Interviewer: A phenylalanine on a helix stands out at this site on ClpS, the Clp protease adapter of Legionella pneumophila.

The target sequence is MSRQNLEEIIQTGIADTELSTEISTAIKRPRKYKVLLLNDDYTPMDFVVEVLKHFFHLNEEVAIQVMLQVHFQGKGVCGVFTRDIAETKVALVNEYARMNQHPLLSSMEPE

The starting antibody Fv is VH: EVQLVQSGAEVKKPGASVKVSCKASGYTFTDHVMHWVRQAPGQGLEWIGYIDPSDGKATYARKFQGRVTMTADTSTSTVYMELSSLRSEDTAVYYCARSSEDSPLSLHYWGQGTLVTVSS VL: DVQVTQSPSSLSASVGDRVTITCRSSQSLYVYKDIYPLSWYLHKPGKAPQLLIYEASKRASGVPDRFSGSGSGTDFTLTISSLQPEDFATYYCQQAEKNSRTFGQGTKVEIK

The predicted pose of the binder on its target:
Amino acid sequence: MSRQNLEEIIQTGIADTELSTEISTAIKRPRKYKVLLLNDDYTPMDFVVEVLKHFFHLNEEVAIQVMLQVHFQGKGVCGVFTRDIAETKVALVNEYARMNQHPLLSSMEPE
Amino acid sequence: EVQLVQSGAEVKKPGASVKVSCKASGYTFTDHVMHWVRQAPGQGLEWIGYIDPSDGKATYARKFQGRVTMTADTSTSTVYMELSSLRSEDTAVYYCARSSEDSPLSLHYWGQGTLVTVSS
Amino acid sequence: DVQVTQSPSSLSASVGDRVTITCRSSQSLYVYKDIYPLSWYLHKPGKAPQLLIYEASKRASGVPDRFSGSGSGTDFTLTISSLQPEDFATYYCQQAEKNSRTFGQGTKVEIK
């Protein structure tokens, strides 16, 4: 909020490396993370579809496609989110799976 | 658009090895597995296996277990299939292939094929 | 591994003919609800295979509606309702299992 702050930095000509990093961070888009489901051979396919619909708001057709990716290719991307949202979804899915006595595992990685 | 571009034809002697490459573009390389399929002259299509480029884990058809090695180089978006202890019956066109976005059960995108000839 | 066998091995047909090719698996093919892991491909010499049908009955993008797939369990059918000049090729069915993919031996469709 800070045309004035940018003008002050430009006028002073201070430490290009450190200022460039701060300016780059200020205009940088938030890093996004993929949230994944991993295949385990024990979790029922219906449960995986339910998780995808409930926690990732996928329609049934897309949820089935992702579930088939998990089953036949070992993993599937459920969605892309900011870091804090991705961490929350991973935690909620893993807790839900354990409460239902399934070994289903969710993880995240940078996009 | 998804493109799979393979290395050129190879001529090998029995007992040697061959390494075929497949360079992928037009999608996020680590999001999809890569399959290998071959066709020997006068024969049908034969699945060899697939590799997941995100972790380098591969699954091989039983017939090729012990003779095939697949690797992936994420820095160049390239997968490799190496077949060892070559025999004349390994003469074939080798294809890399990737599934569609709509179904992991089928192979929608194909490379142009690489002819490997094994002769004395 | 599940095996798939095509019938016939070859056939001769004219432009405009209805062509039917069958694929039979050694075990019932089922993965989830009404999804059958059975695909059909067209293959011409010197070209890469082309996906026609996936999940037994769904046409791949850009495939003309003269191509249709049907079947369930162990018995599957590819039908070409009115054969066109570009349809003379070899056709393959392919099954998918978790750790295996198997193609049929192929059906060559030749001009009469």
């Amino acid at each position: 909020m800070s045309r004035q702050n940018l003008e002050e930095i430009i006028q002073t000509g201070i430490a290009d490396t450190e200022l460039s990093t701060e300016i780059s961070t200020a205009i940088k888009r938030p890093r996004k993370y993929k949230v994944l489901l991993l295949n385990d051979d024990y979790t029922p396919m219906d449960f995986v579809v339910e998780v995808l619909k409930h926690f990732f708001h996928l329609n049934e057709e897309v949820a089935i496609q992702v579930m088939l990716q998990v089953h036949f290719q070992g993993k599937g991307v459920c969605g892309v989110f900011t870091r804090d949202i991705a961490e929350t979804k991973v935690a909620l899915v893993n807790e839900y799976a354990r409460m239902n006595q399934h070994p289903l595992l969710s993880s995240m990685e940078p996009e | 658009e998804v493109q799979l571009v393979q290395s050129g034809a190879e001529v090998k002697k029995p007992g040697a090895s061959v390494k075929v490459s497949c360079k992928a573009s037009g999608y996020t390389f680590t999001d999809h597995v890569m399959h290998w399929v071959r066709q020997a002259p006068g024969q049908g299509l034969e699945w060899i296996g697939y590799i997941d480029p995100s972790d380098g884990k591969a699954t091989y058809a039983r017939k090729f277990q012990g003779r095939v090695t697949m690797t992936a180089d994420t820095s160049t978006s390239t997968v490799y299939m190496e077949l060892s202890s070559l025999r004349s019956e390994d003469t074939a066109v080798y294809y890399c292939a990737r599934s569609s976005e709509d179904s992991p059960l089928s192979l929608h995108y194909w490379g142009q094929g690489t002819l490997v000839t094994v002769s004395s | 591994d599940v095996q798939v066998t095509q019938s016939p091995s070859s056939l001769s047909a004219s432009v405009g003919d209805r062509v039917t090719i069958t694929c039979r698996s050694s075990q019932s093919l089922y993965v989830y609800k009404d999804i059958y892991p059975l695909s059909w491909y067209l293959h011409k010499p010197g070209k890469a295979p082309q996906l026609l049908i996936y999940e037994a009955s769904k046409r791949a993008s850009g495939v003309p509606d003269r191509f249709s797939g049907s079947g369930s369990g162990t018995d599957f059918t590819l039908t070409i309702s009115s054969l066109q000049p570009e349809d003379f090729a070899t056709y393959y069915c392919q099954q998918a299992e978790k750790n295996s993919r198997t193609f049929g031996q192929g059906t060559k469709v030749e001009i009469k």

How are its mutants judged?

Designer: Every structure and outcome is computed rather than measured, with effects inferred by comparing predicted interfaces. Each mutant is made from, and compared with, the working design, the best so far. HC and LC mark the antibody's heavy and light chains, each numbered sequentially; unmarked residues are the target's.

Interviewer: What does HC Asp31Ser + HC Asp102Thr do?

Designer: Predicted binding is about the same, so the start stands. HC Ser31 trades a salt bridge to Lys34 for a hydrogen bond, while HC Thr102, like the aspartate, only grazes Gln65.

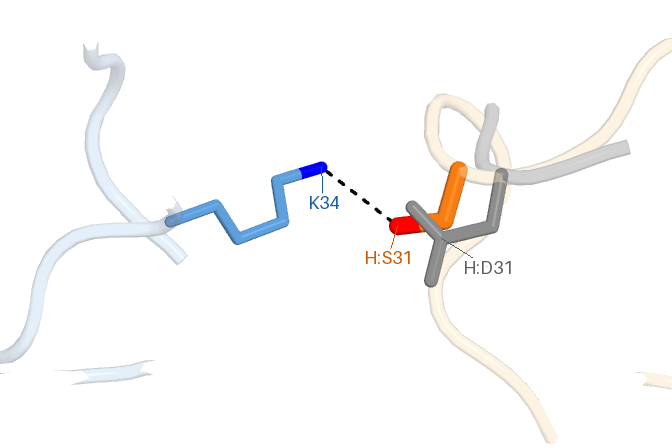
HC Asp31Ser beside Lys34, with the old side chain gray, the new one orange and target residues blue. Dashes in these pictures mark polar contacts in a single prediction; the description keeps to bonds found in a majority of the models.

Interviewer: And HC Asp31Ser + HC Asp102Val + HC Pro104Val + LC Lys98Arg?

Designer: Predicted affinity is higher, and all four carry forward. HC Val104 keeps proline's packing on Leu68 and Gln69, loses Gln73, and adds a backbone hydrogen bond to Gln65. LC Arg98 preserves the salt bridge to Asp41. Gaining the backbone NH that proline lacks may help, but no replacement is isolated.

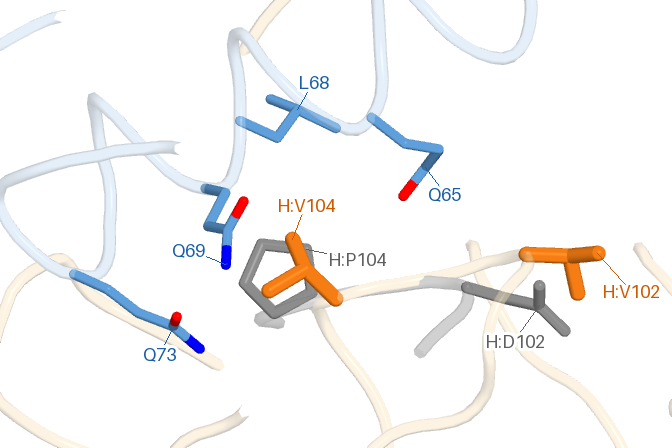
HC Pro104Val + HC Asp102Val with Gln65, Leu68, Gln69 and Gln73.

Interviewer: What about HC Thr30Tyr + HC Val104Gln + LC Ile35Leu + LC Pro37Val?

Designer: The modelled interaction holds level, so none is kept. HC Tyr30 hydrogen-bonds to Glu111 instead of Lys34, while HC Gln104 and LC Leu35 give up packing on Leu68.

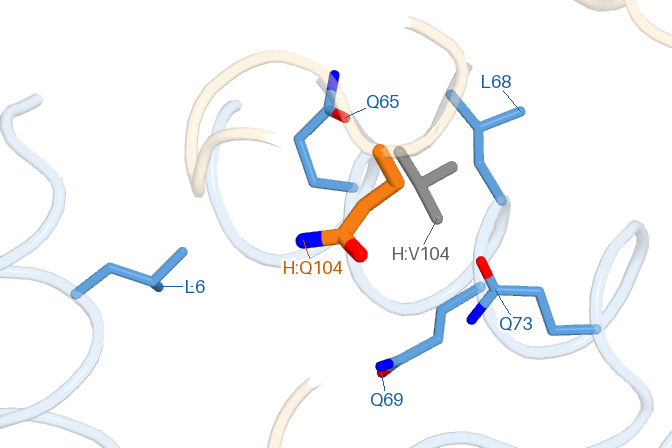
HC Val104Gln with Gln65, Leu68, Gln69 and Gln73.

Interviewer: How does HC Ser31Val + LC Tyr32Met fare?

Designer: Predicted binding is weaker. LC Tyr32 lies against Met45, Asp46, Val49, Ile64 and Met67 and hydrogen-bonds to Asp46. Methionine loses that bond, Val49 and Ile64, which probably outweighs HC Val31's new contacts with Gln69 and Val77.

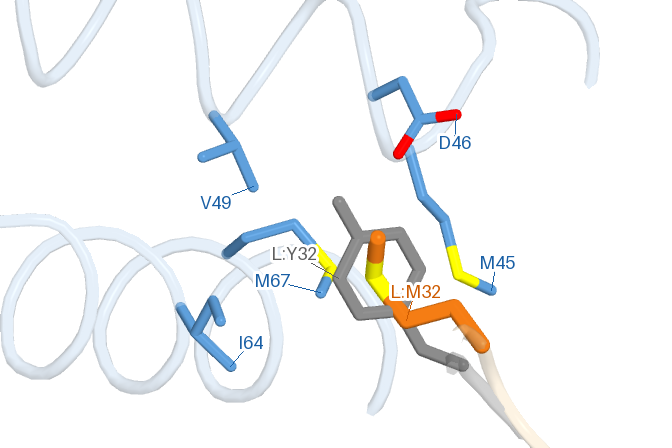
LC Tyr32Met with Met45, Asp46, Val49, Ile64 and Met67.

Interviewer: And HC Val33Thr + HC Val104His?

Designer: Predicted affinity hardly moves. HC Thr33 loosens from Gln73, while HC His104 reaches it and hydrogen-bonds to the Leu68 backbone instead of Gln65. Both valines stay.

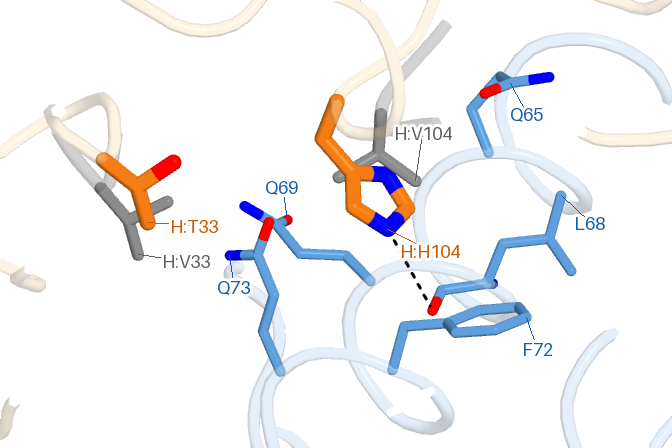
HC Val33Thr + HC Val104His with Gln65, Leu68 and Gln73.

Interviewer: What comes of HC Val102Leu + LC Arg98Lys?

Designer: By the model, binding is about as likely. HC Leu102 picks up Glu61, LC Ile35 slips off Leu68, and either positive side chain pairs with Asp41.

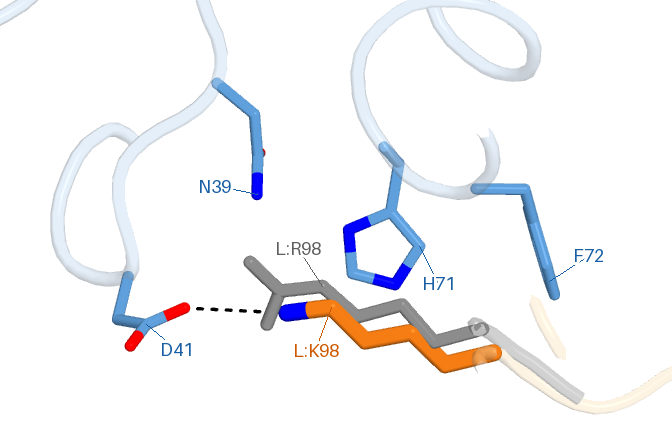
LC Arg98Lys with Asn39, Asp41, His71 and Phe72.

Interviewer: And HC Asp55Trp + HC Val102His?

Designer: Predicted binding is similar. HC Trp55 exchanges a salt bridge to Lys75 for packing on Leu38 and Lys75 and a hydrogen bond to Glu109, apparently an even trade. HC His102 only skims the target.

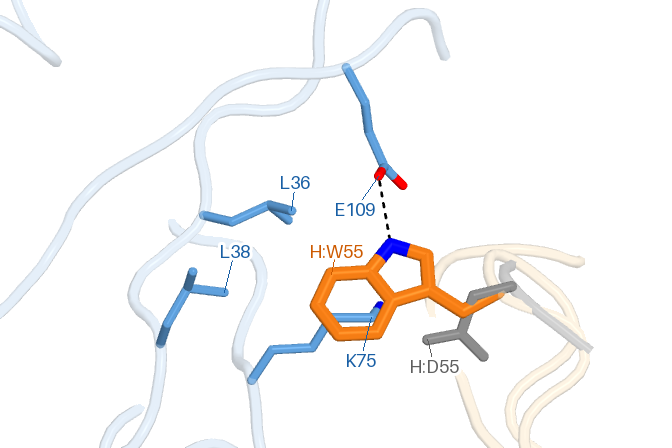
HC Asp55Trp with Leu36, Leu38, Lys75 and Glu109.

Interviewer: What about LC Tyr32Val + LC Arg101Leu?

Designer: That mutant is predicted to diminish binding. Short LC Val32 merely brushes Asp46 and Met67, losing tyrosine's packing and hydrogen bond. LC position 101 makes no lasting contact either way, so the missing tyrosine is the likelier cause.

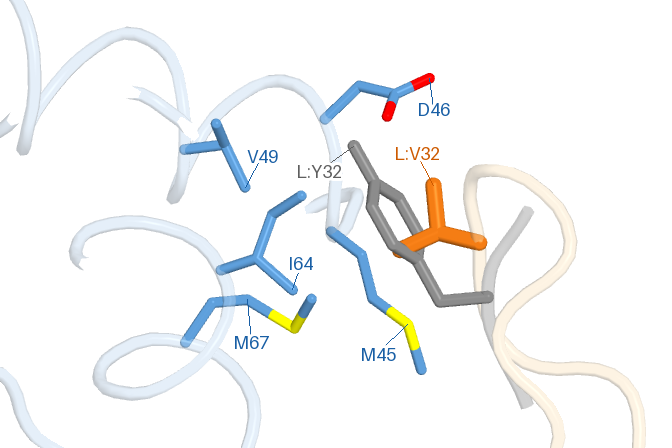
LC Tyr32Val with Met45, Asp46, Val49, Ile64 and Met67.

Interviewer: And LC Pro37Ala + LC Arg101Met?

Designer: The modelled interaction gets stronger, and both join the working design. Neither position steadily touches the target, before or after. HC Val102 gains a backbone hydrogen bond to Gln65, but LC Val31 and LC Ile35 leave Leu68, so the contacts offer no clear explanation.

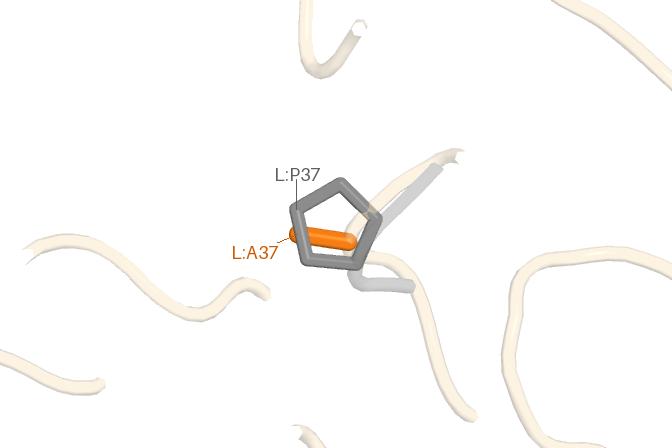
LC Pro37Ala, with the old binder overlaid on the new pose.

Interviewer: How does HC Ser106Gly + HC His108Ala fare?

Designer: It is predicted to boost binding, and both are kept. Old and new residues alike lack steady target contacts, but HC Val104 now meets Phe72, LC Val31 meets Met45, and LC Ile35 regains Leu68. Smaller side chains may let the loops settle better.

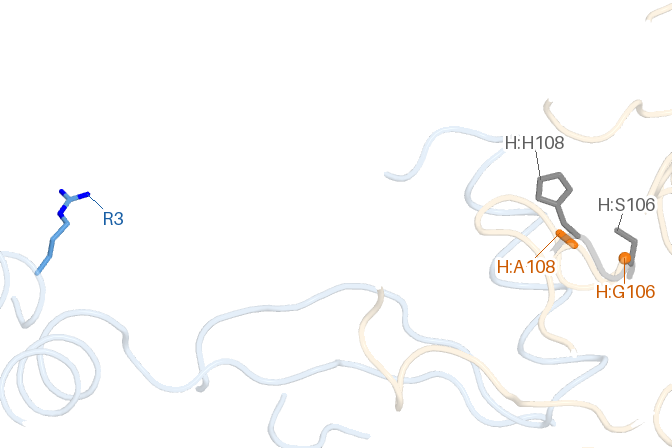
HC Ser106Gly + HC His108Ala with Arg3.

Interviewer: What does HC Tyr50Ser + LC Glu55Tyr do?

Designer: Predicted affinity stays level, and neither is adopted. HC Ser50 forfeits a hydrogen bond to the Phe72 backbone. LC Tyr55 keeps glutamate's bond to Gln65 and adds packing on Leu68, perhaps compensating.

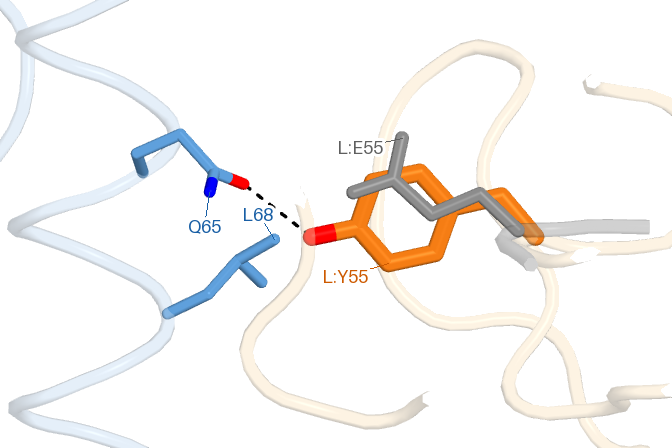
LC Glu55Tyr with Gln65 and Leu68.

Interviewer: And HC Val102Thr + HC Ala108His + LC Lys33Tyr + LC Arg98Lys?

Designer: The modelled interaction changes little, although LC Tyr33 loses the salt bridge to Glu60 and LC Lys98 holds Asp41 without His71. Restoring HC His108 seems tolerated, hinting that HC Gly106 matters more in the earlier pair.

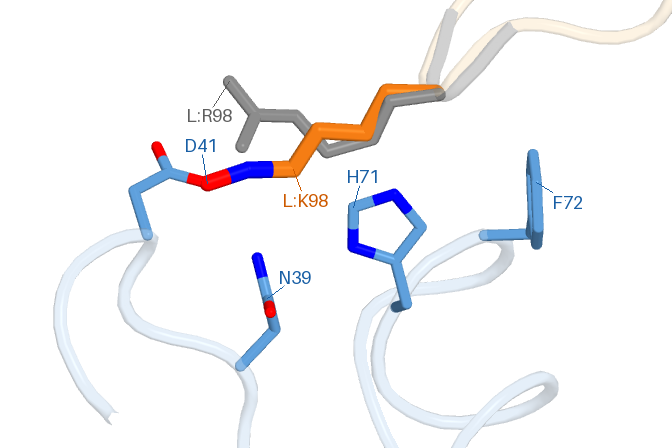
LC Arg98Lys with Asn39, Asp41, His71 and Phe72.

Interviewer: What about HC Val104Leu + LC Ile35Phe + LC Ala96Gly + LC Arg98Lys?

Designer: Predicted affinity is far lower. HC Leu104 retains Leu68 and Gln69 but loses Phe72 and Gln73, LC Phe35 spreads onto Phe72, and LC Glu55 loses its bond to Gln65. LC Gly96 and LC Lys98 keep their predecessors' contacts. Crowding around Leu68 and Phe72 is plausible, though no single replacement can be blamed.

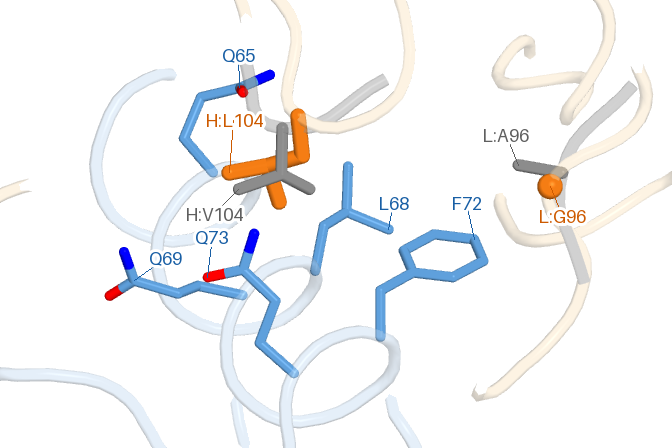
HC Val104Leu + LC Ala96Gly with Leu68, Gln69, Phe72 and Gln73.

Interviewer: And HC Val102Leu + LC Ala37Pro?

Designer: Predicted binding is much the same. HC Leu102 still just grazes Gln65, and LC Pro37 rests on Phe72, which alanine only brushes. Proline's harmless return suggests that LC Arg101Met contributes more to their shared gain.

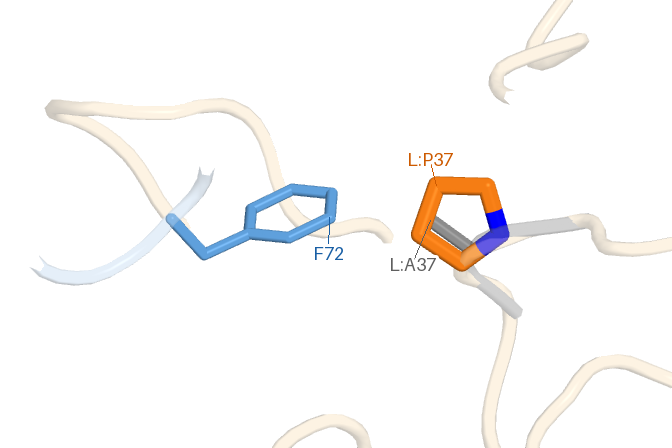
LC Ala37Pro with Phe72.

Interviewer: What comes of HC Ser31Thr + HC Val33Thr?

Designer: It is about as likely to bind, by the model. HC Thr31 adds hydrogen bonds to Glu7 and Gln11, and HC Thr33 to Gln73. Such bonds may only repay the cost of displacing water.

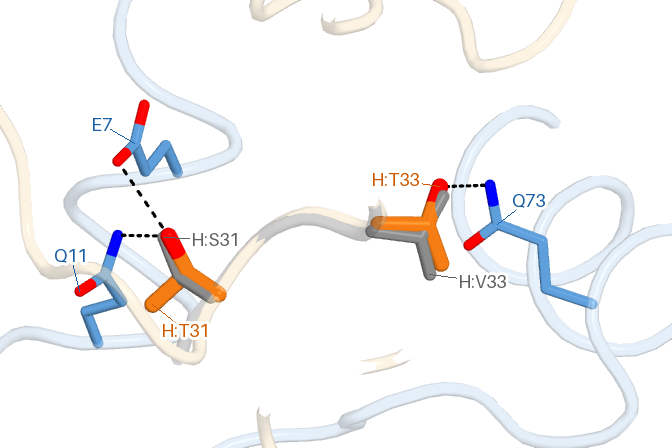
HC Ser31Thr + HC Val33Thr with Glu7, Gln11 and Gln73, the old binder overlaid on the new pose.

Interviewer: And HC Val102Pro + LC Arg98Lys + LC Ser100Thr + LC Met101Trp?

Designer: Predicted affinity is essentially unchanged. LC Lys98 keeps Asp41 and His71, HC Pro102 stays at the fringe, and LC positions 100 and 101 still make no lasting contact.

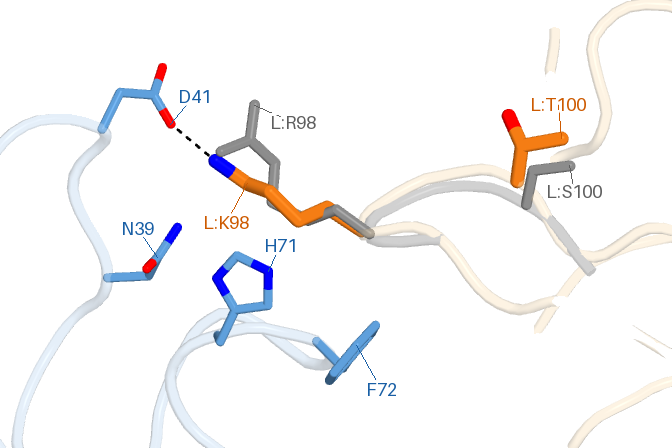
LC Arg98Lys + LC Ser100Thr with Asn39, Asp41, His71 and Phe72.

Interviewer: How does HC Val33His + HC Val104Leu fare?

Designer: It is less likely to bind, by the model. Both residues keep the valines' packing partners, though HC Ser54 loses its hydrogen bond to Lys75. The contacts explain little, but HC Leu104 recurs in a losing mutant, so its shape may fit poorly.

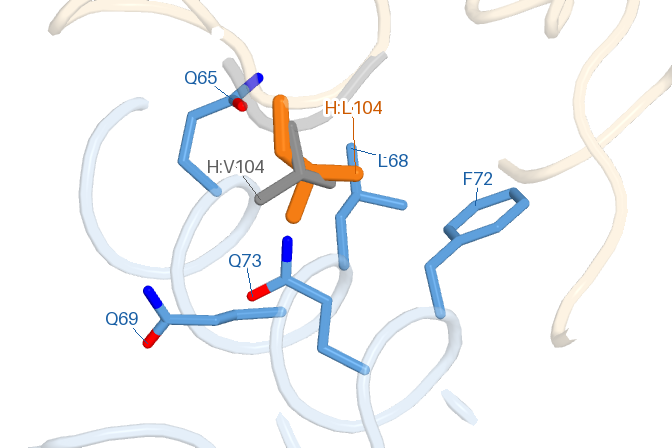
HC Val104Leu with Gln65, Leu68, Gln69, Phe72 and Gln73.

Interviewer: Which design is best overall?

Designer: The one carrying HC Asp31Ser + HC Asp102Val + HC Pro104Val + HC Ser106Gly + HC His108Ala + LC Pro37Ala + LC Lys98Arg + LC Arg101Met. Its predicted binding is far stronger than the start's, with a confidently modelled interface.

Its sequence is VH: EVQLVQSGAEVKKPGASVKVSCKASGYTFTSHVMHWVRQAPGQGLEWIGYIDPSDGKATYARKFQGRVTMTADTSTSTVYMELSSLRSEDTAVYYCARSSEVSVLGLAYWGQGTLVTVSS VL: DVQVTQSPSSLSASVGDRVTITCRSSQSLYVYKDIYALSWYLHKPGKAPQLLIYEASKRASGVPDRFSGSGSGTDFTLTISSLQPEDFATYYCQQAERNSMTFGQGTKVEIK

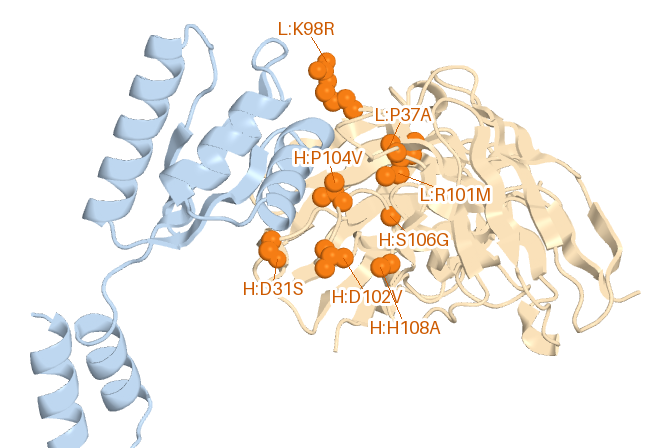
The final complex, target pale blue and binder pale orange, with changed side chains as orange spheres.

Interviewer: What does this target want from a binder?

Designer: The predictions favor tyrosine at LC position 32, its ring covering the patch around Met45 and Met67 and its hydroxyl suited to Asp46. They favor aliphatic side chains around Leu68 and Phe72, supplied by HC Val104, HC Leu105, LC Val31 and LC Ile35. Polar partners surround these: arginine or lysine at LC position 98 for Asp41, HC Ser54 and HC Asp55 for Lys75, and LC Glu55 for Gln65. HC Gly106 and LC Met101 may help indirectly, while HC position 102 accepts many residues.

Judging from combined replacements, the predictions disfavor losing LC Tyr32 or placing leucine at HC position 104, and they show no clear reward for extra hydrogen bonds at the rim.